# Designing a nanobody against an HPr family phosphocarrier protein

The target is an HPr family phosphocarrier protein from Polycladospora coralii: MFIEYPLTLPQGYTRNQILNIAKSATSFPYEIYFVQNDKICNGKSFLGIVAFFLPLKAGDTLVLRFLPHTDQEEINFLKENLFSSTPQSELDHFEQEGLKKTMHAWQHAEETWTPHVRLTAKSFLKS

The starting nanobody, numbered sequentially along its chain, is: QVQLVESGGGVVQPGRSLRLSCAASGSISNIYIMGWYRQAPGKQRELVASIFIGVGWTNYADSVKGRFTISRDNSKNTMYLQMNSLKPEDTAVYYCYAKVYIKEGGRPVSSEKYWGQGTQVTVSS

Folding the sequences together gives this model.
């Protein structure tokens, strides 16, 4: 049985916030999913999380979905840390290389990006 | 089975410091949260501080933020609570606490809680 925790985003996410979400979720010992409308993102997919959060804007809503039963303590840890702008750990070499390839693949669509997406995506390419 | 043994409690004057230790033994590889609860006379047990193993996330009760620090030894078997600027309101029995996940098919599906015996901390002038 999933526990669902709804969120409303106050602002779009920076590079560091997106990376922290990806690192934190993939390190969490329980299954976690990010859900928006009909889109479901596996919380164990580092690049999937980056792609899921990159286009999000202020006022967007999503649901955190947990499996199995997670009590309030784990929810509090997630709330306090998942959306932090301070990176929890350095990216490993597979994460770095995968991110580079993904961002380079997105460069050819740069003209269709909103200003927020363009700025955030370019910050990934500089790292 | 996980066994938790606290030490470091005592009687101190207000404004002084104490450091609590909690040694974990047994089947410790599945511990994912460790922390401290306290219970004052006539009150319910309350969370003081906890740490998420591996990623190192910490959580503190508002009443102790800035004064208490939870940490873990590099050996990974011992957790500490550094308690600075102690107040009479901090008087309580302090319990070490651990959450251990239970796996089914290699996945965590639930957890169990383990408690130490408790150590008394008394802050009085």
């Amino acid at each position: 049985m999933f526990i669902e925790y709804p969120l409303t985003l106050p602002q779009g996410y920076t590079r560091n916030q997106i990376l922290n979400i990806a690192k934190s979720a993939t390190s969490f010992p329980y299954e976690i999913y990010f859900v928006q409308n009909d889109k479901i993102c596996n919380g164990k997919s580092f690049l999937g999380i980056v792609a899921f959060f990159l286009p999000l804007k202020a006022g967007d809503t999503l649901v955190l979905r947990f499996l199995p039963h997670t009590d309030q303590e784990e929810i509090n840890f997630l709330k306090e840390n998942l959306f932090s702008s301070t990176p929890q750990s350095e990216l490993d070499h597979f994460e770095q290389e995968g991110l580079k390839k993904t961002m380079h693949a997105w460069q050819h669509a740069e003209e269709t990006w909103t200003p927020h997406v363009r700025l955030t995506a370019k910050s990934f390419l500089k790292s | 089975q996980v066994q938790l043994v606290e030490s470091g409690g005592g009687v101190v004057q207000p404004g002084r410091s104490l450091r609590l230790s909690c040694a974990a033994s047994g089947s410790i590889s599945n511990i994912y949260i460790m922390g401290w609860y306290r219970q004052a006379p006539g009150k319910q047990r309350e969370l003081v501080a906890s740490i998420f193993i591996g990623v190192g996330w910490t959580n503190y009760a508002d009443s102790v933020k800035g004064r208490f620090t939870i940490s873990r030894d590099n050996s990974k078997n011992t957790m500490y609570l550094q308690m600075n600027s102690l107040k009479p309101e901090d008087t309580a029995v302090y319990y070490c606490y651990a959450k251990v996940y239970i796996k089914e098919g290699g996945r965590p599906v639930s957890s169990e809680k383990y408690w130490g015996q408790g150590t008394q901390v008394t802050v009085s002038s």

Every structure and binding outcome here comes from computation rather than experiment.

Step 1. The Y32R and F52L variant is predicted to gain affinity for the target. In CDR1, Y32 lies against the target's P29 and hydrogen-bonds to its Y30 and E74. Arginine gives up Y30 but forms a salt bridge with E74, a natural match of opposite charges. In CDR2, F52 touches target F28, P29 and F77, while the smaller leucine keeps only F77. The new bridge may outweigh the lost contacts, though either substitution could be responsible. Both go forward in the new incumbent.

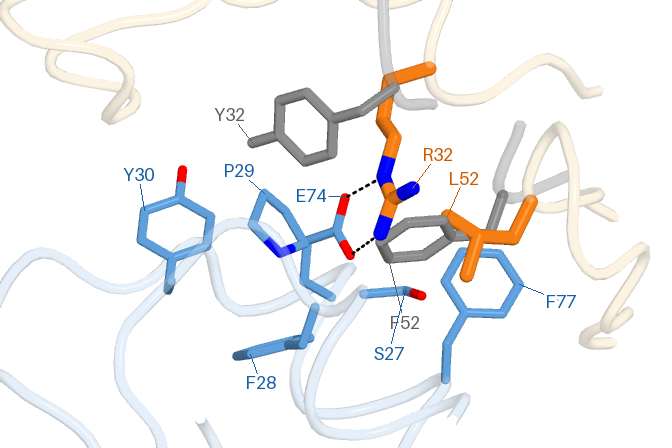
Y32R and F52L near target P29, Y30, E74 and F77, with old side chains in gray, new ones in orange and target residues in blue. In every panel, a dashed line is a polar contact in that particular model; some don't hold up in repeat predictions, and the text doesn't count them.

Step 2. Engineered into the incumbent, W57M and Y101E greatly loosen predicted binding. In CDR2, W57 spreads across the target's S24, F77, L78, N81 and L82, while Y101 in CDR3 hydrogen-bonds to target E74 and touches D71. The variant cannot be placed reliably, so its contacts are unknown. Methionine lacks tryptophan's broad ring, and glutamate would put negative charge beside acidic residues, so both are suspects. The incumbent stays.

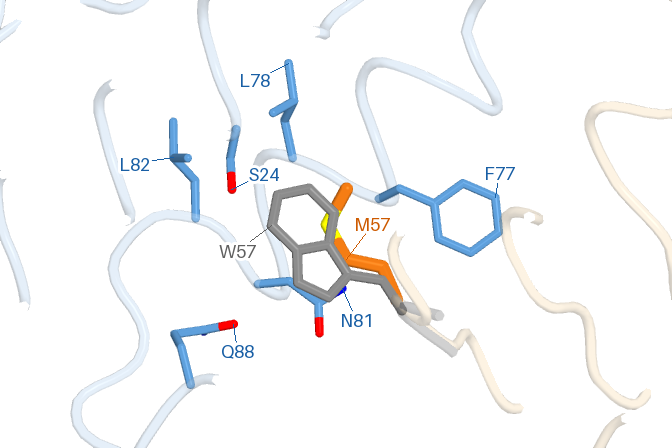
W57M laid onto the incumbent's pose, near target S24, F77, L78 and N81.

Step 3. By the model's reckoning, the I33L and Y97M variant is a weaker binder than the incumbent. In CDR1, I33 touches the target's E73 and F77, but leucine reaches only F77. In CDR3, methionine has no hydroxyl to replace the hydrogen bond from Y97 to target E73. The binder's K113 picks up a salt bridge to E73, apparently too little compensation, and the pair is dropped.

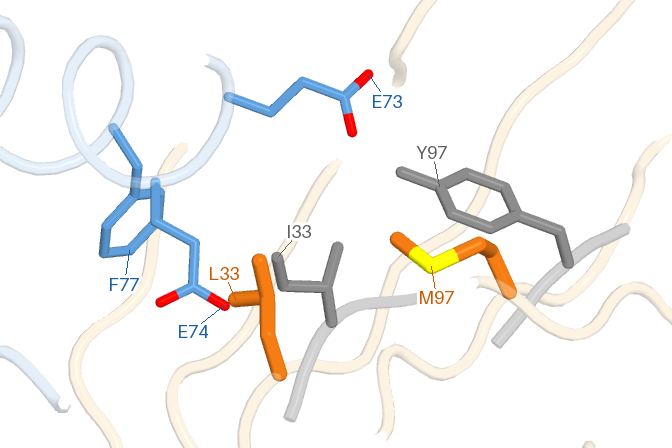
I33L and Y97M near target E73, E74 and F77.

Step 4. With R32Y and Y101P, predicted affinity is diminished versus the incumbent. Tyrosine at 32 recovers its hydrogen bonds to the target's Y30 and E74 but forfeits the salt bridge. Proline at 101 makes no lasting contact, where tyrosine had reached target P29, Y30, D71 and E74. Either loss could matter, and neither substitution is kept.

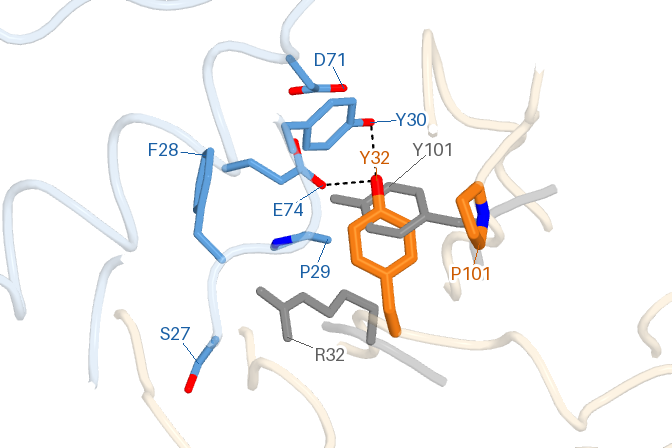
R32Y and Y101P near target P29, Y30, D71 and E74.

Step 5. L52I and T58P leave the binder's modelled hold on the target looser than the incumbent's. Isoleucine touches the target's F77 as leucine did, and CDR2 position 58 only grazes target F77 and N81 either way. Apart from the binder's Y101 leaving target D71, the contacts offer little explanation. The incumbent stands.

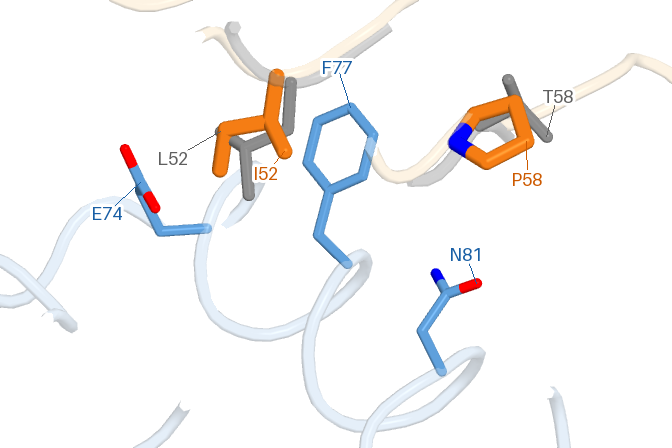
L52I and T58P near target E74, F77 and N81.

Step 6. The V100T and Y101P variant is expected to gain affinity. Neither valine nor threonine at CDR3 position 100 holds a steady contact, and proline again sheds tyrosine's interactions, merely brushing the target's Y30. The gains lie elsewhere: the binder's I33 meets target E74, S50 hydrogen-bonds to target E73, and Y97 settles against that same glutamate. Perhaps a reshaped CDR3 seats its neighbours better. Y101P was also in step 4, so its effect may depend on the accompanying residues. Both substitutions join the incumbent.

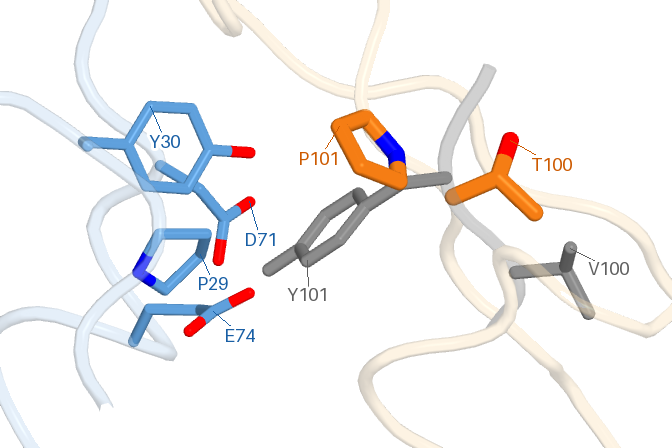
V100T and Y101P near target P29, Y30, D71 and E74.

Step 7. Introducing R32K and V109M sharply loosens predicted binding. Lysine keeps the positive charge yet loses arginine's contacts with the target's P29 and E74, salt bridge included, which suggests that reach and shape matter too. In CDR3, position 109 only skims the target loop around P68 and H69, before and after. Nearby, the binder's S110 loses a backbone hydrogen bond to target Y30. The pair is discarded.

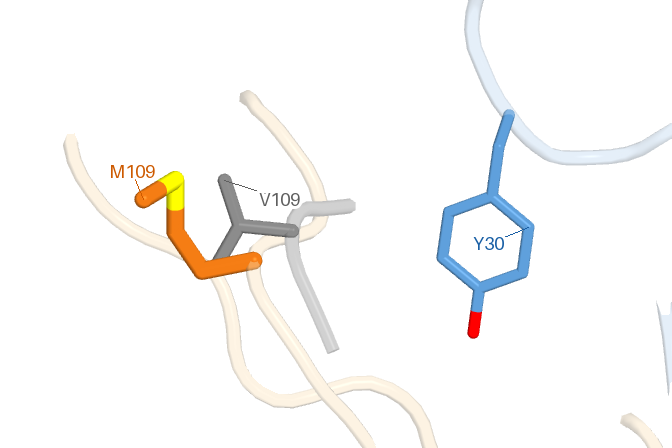
V109M near target Y30.

Step 8. The model rates the V55A and P108N variant a stronger binder than the incumbent. CDR2 position 55 has no steady contact as valine or alanine. In CDR3, asparagine keeps proline's contacts with the target's P29 and Y30 and adds a hydrogen bond to the P29 backbone, which proline cannot donate. That bond is a plausible reason, although V55A may contribute. This variant becomes the incumbent.

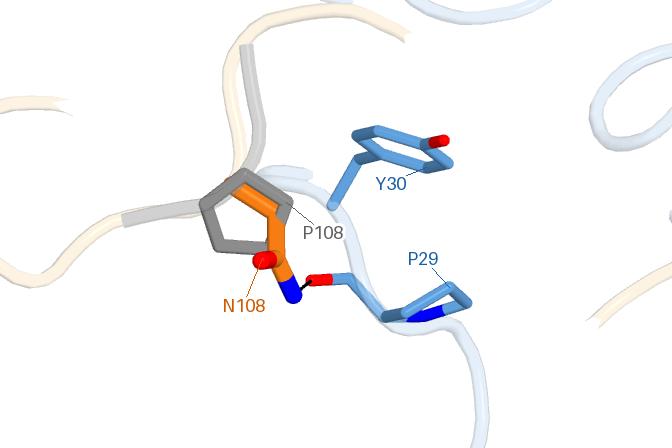
P108N near target P29 and Y30.

Step 9. For N108D and S111Y, computed affinity falls far below the incumbent's. Aspartate keeps the target's Y30 but loses P29 and its backbone bond, as expected when a donor amide becomes a carboxylate. In CDR3, S111 hydrogen-bonds to target D71, whereas the longer tyrosine bonds to target Y30 and E74. Those new bonds evidently do not rescue the pair, which is set aside.

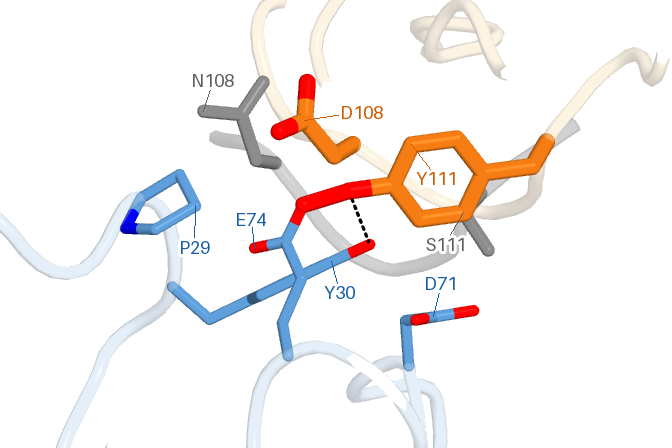
N108D and S111Y near target P29, Y30, D71 and E74.

Step 10. L52A and S110F leave the predicted hold on the target far looser. No dependable binding geometry emerges. Alanine would trim the leucine that rests on the target's F77, while phenylalanine might crowd a CDR3 site where serine just brushes target Y30 and H69. The incumbent is unchanged.

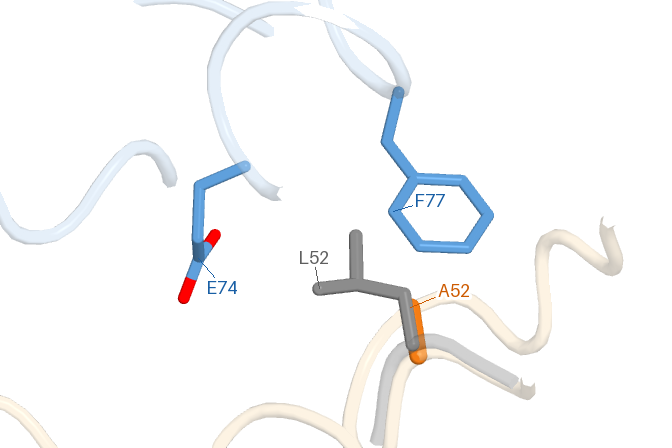
L52A laid onto the incumbent's pose, near target E74 and F77.

Step 11. The S50I and W57Y variant is predicted to lose much of its affinity. Again its placement is uncertain. Isoleucine cannot supply the hydrogen bond from S50, in CDR2, to the target's E73, and tyrosine offers a smaller ring than tryptophan to target F77 and N81. Neither is adopted.

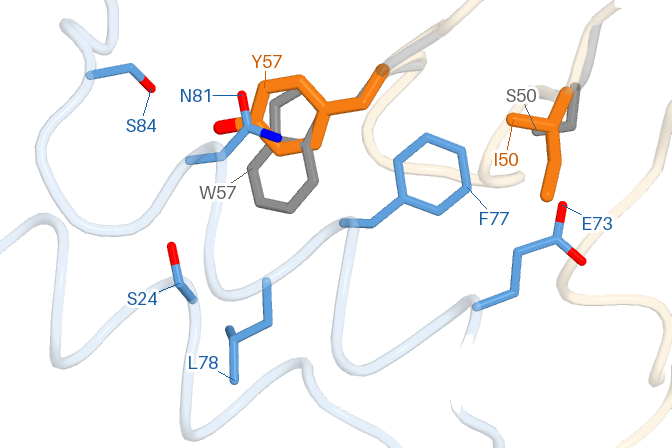
S50I and W57Y laid onto the incumbent's pose, near target E73, F77 and N81.

Step 12. Built into the incumbent, R32S and R107S greatly weaken modelled binding. Serine at 32 hydrogen-bonds to the target's E74 but loses the salt bridge and the contact with target P29. In CDR3, serine at 107 loses arginine's contact with target E31. Removing positive charge from an acidic surface is a likely cost, and both arginines stay.

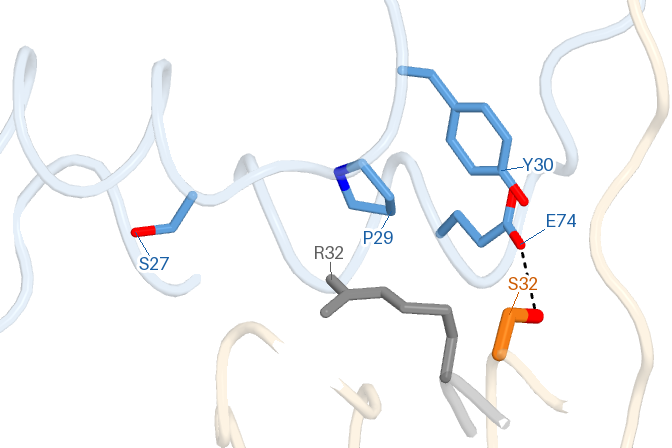
R32S near target P29, Y30 and E74.

Step 13. By the model's reckoning, the R32N and S50D variant is a far weaker binder. It has no trustworthy pose to inspect. Neutral asparagine cannot form a salt bridge with the target's E74, and aspartate at 50 would probably repel target E73, which serine hydrogen-bonds. The incumbent remains.

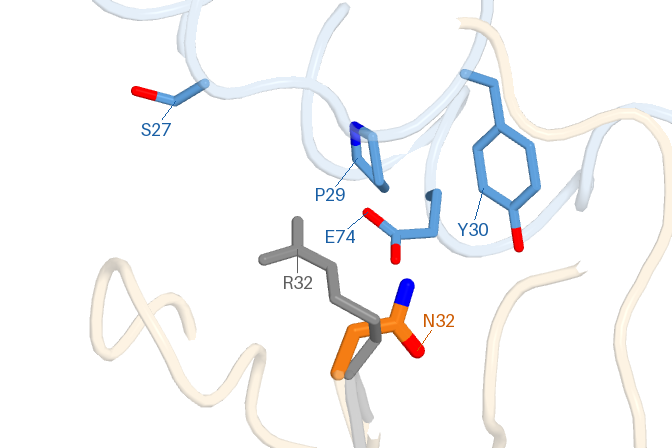
R32N laid onto the incumbent's pose, near target P29, Y30 and E74.

Step 14. With P101Y and N108P, both reversions, predicted affinity is greatly diminished. Tyrosine trades proline's contact with the target's Y30 for a hydrogen bond to target E74, while proline at 108 forfeits the bond to the target's P29 backbone. The binder's I33 and S50 also lose the contacts gained in step 6, consistent with CDR3 influencing how the other loops sit. P101 and N108 are retained.

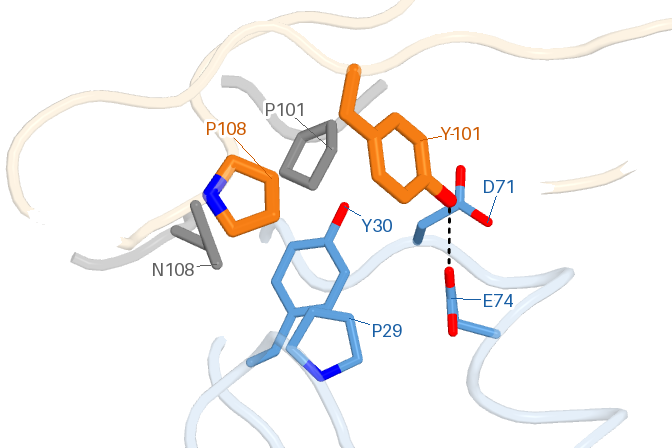
P101Y and N108P near target P29, Y30, D71 and E74.

Step 15. I33L and S111G leave the computed hold much looser than the incumbent's. This time leucine preserves isoleucine's contacts with the target's E73, E74 and F77. Glycine loses serine's hydrogen bond to target D71, and the binder's K99 no longer rests against that aspartate. A lost CDR3 anchor is plausible, though I33L was in an unfavorable pair in step 3 too. Both are dropped.

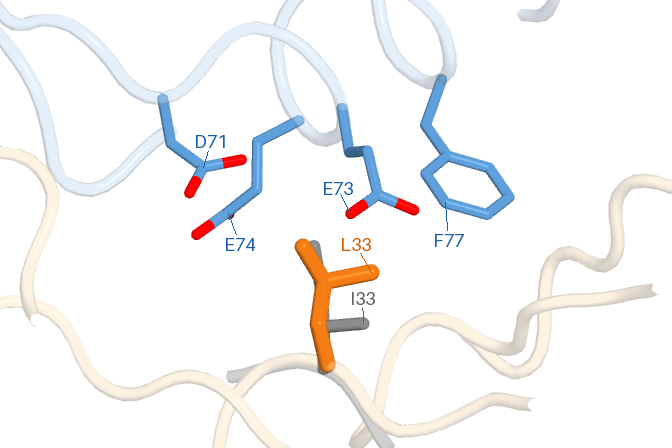
I33L near target E73, E74 and F77.

Step 16. The L52A and N59L variant is expected to lose affinity. Both CDR2 positions still touch the target's F77, although alanine offers less hydrophobic surface, and the binder's R32 no longer lies as closely against target E74. The contacts explain little more, and the incumbent stays.

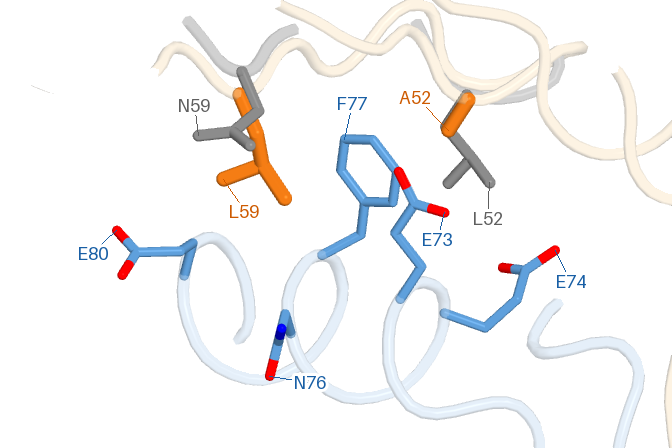
L52A and N59L near target E73, E74 and F77.

Step 17. Engineered into the incumbent, the reversions R32Y and L52F greatly loosen predicted binding. Tyrosine exchanges the salt bridge for hydrogen bonds to the target's Y30 and E74, and phenylalanine extends beyond target F77 to S27 and F28. The pose shifts, with the binder's I33, K99 and R107 losing contacts with target E74, D71 and E31, respectively. Broader aromatic contact seems a poor trade for that fit, and the pair is rejected.

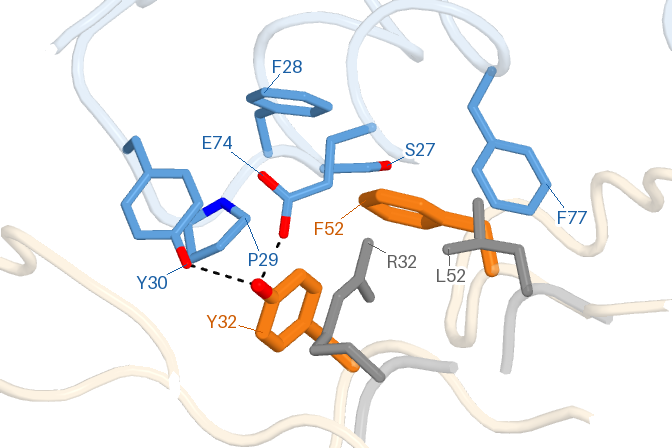
R32Y and L52F near target S27, F28, Y30, E74 and F77.

The best design is the incumbent from step 8, carrying Y32R, F52L, V55A, V100T, Y101P and P108N. It is predicted to bind far better than the start, with moderate confidence in its interface.

Its sequence is: QVQLVESGGGVVQPGRSLRLSCAASGSISNIRIMGWYRQAPGKQRELVASILIGAGWTNYADSVKGRFTISRDNSKNTMYLQMNSLKPEDTAVYYCYAKTPIKEGGRNVSSEKYWGQGTQVTVSS

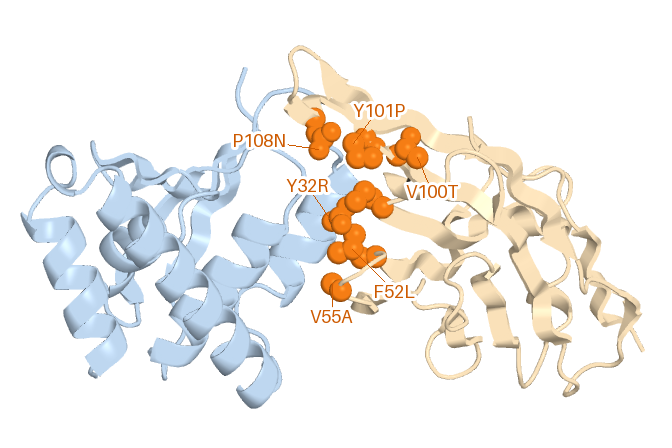
The final complex, with the target in pale blue, the binder in pale orange and side chains that differ from the start as orange spheres.

What does this target want from a binder? Substitutions came in pairs, so preferences at single positions are inferences. For the target's acidic D71, E73 and E74, the predictions favor positive charges and hydrogen-bond donors: arginine at binder position 32, lysine at 99, serines at 50 and 111, and tyrosine at 97. Around the target's F77, they favor hydrophobic side chains of the right shape, namely I33, L52 and W57, with N59 alongside. At the target's P29, Y30 and E31 loop, they favor a donor amide at 108, arginine at 107, and proline at 101 when accompanied by T100.

The predictions disfavor added acidic residues, smaller replacements for W57, and trading away the hydrogen bonds at 50, 97, 108 or 111. They also counsel keeping R32, since every variant that replaces it, even with lysine, is predicted to bind more weakly.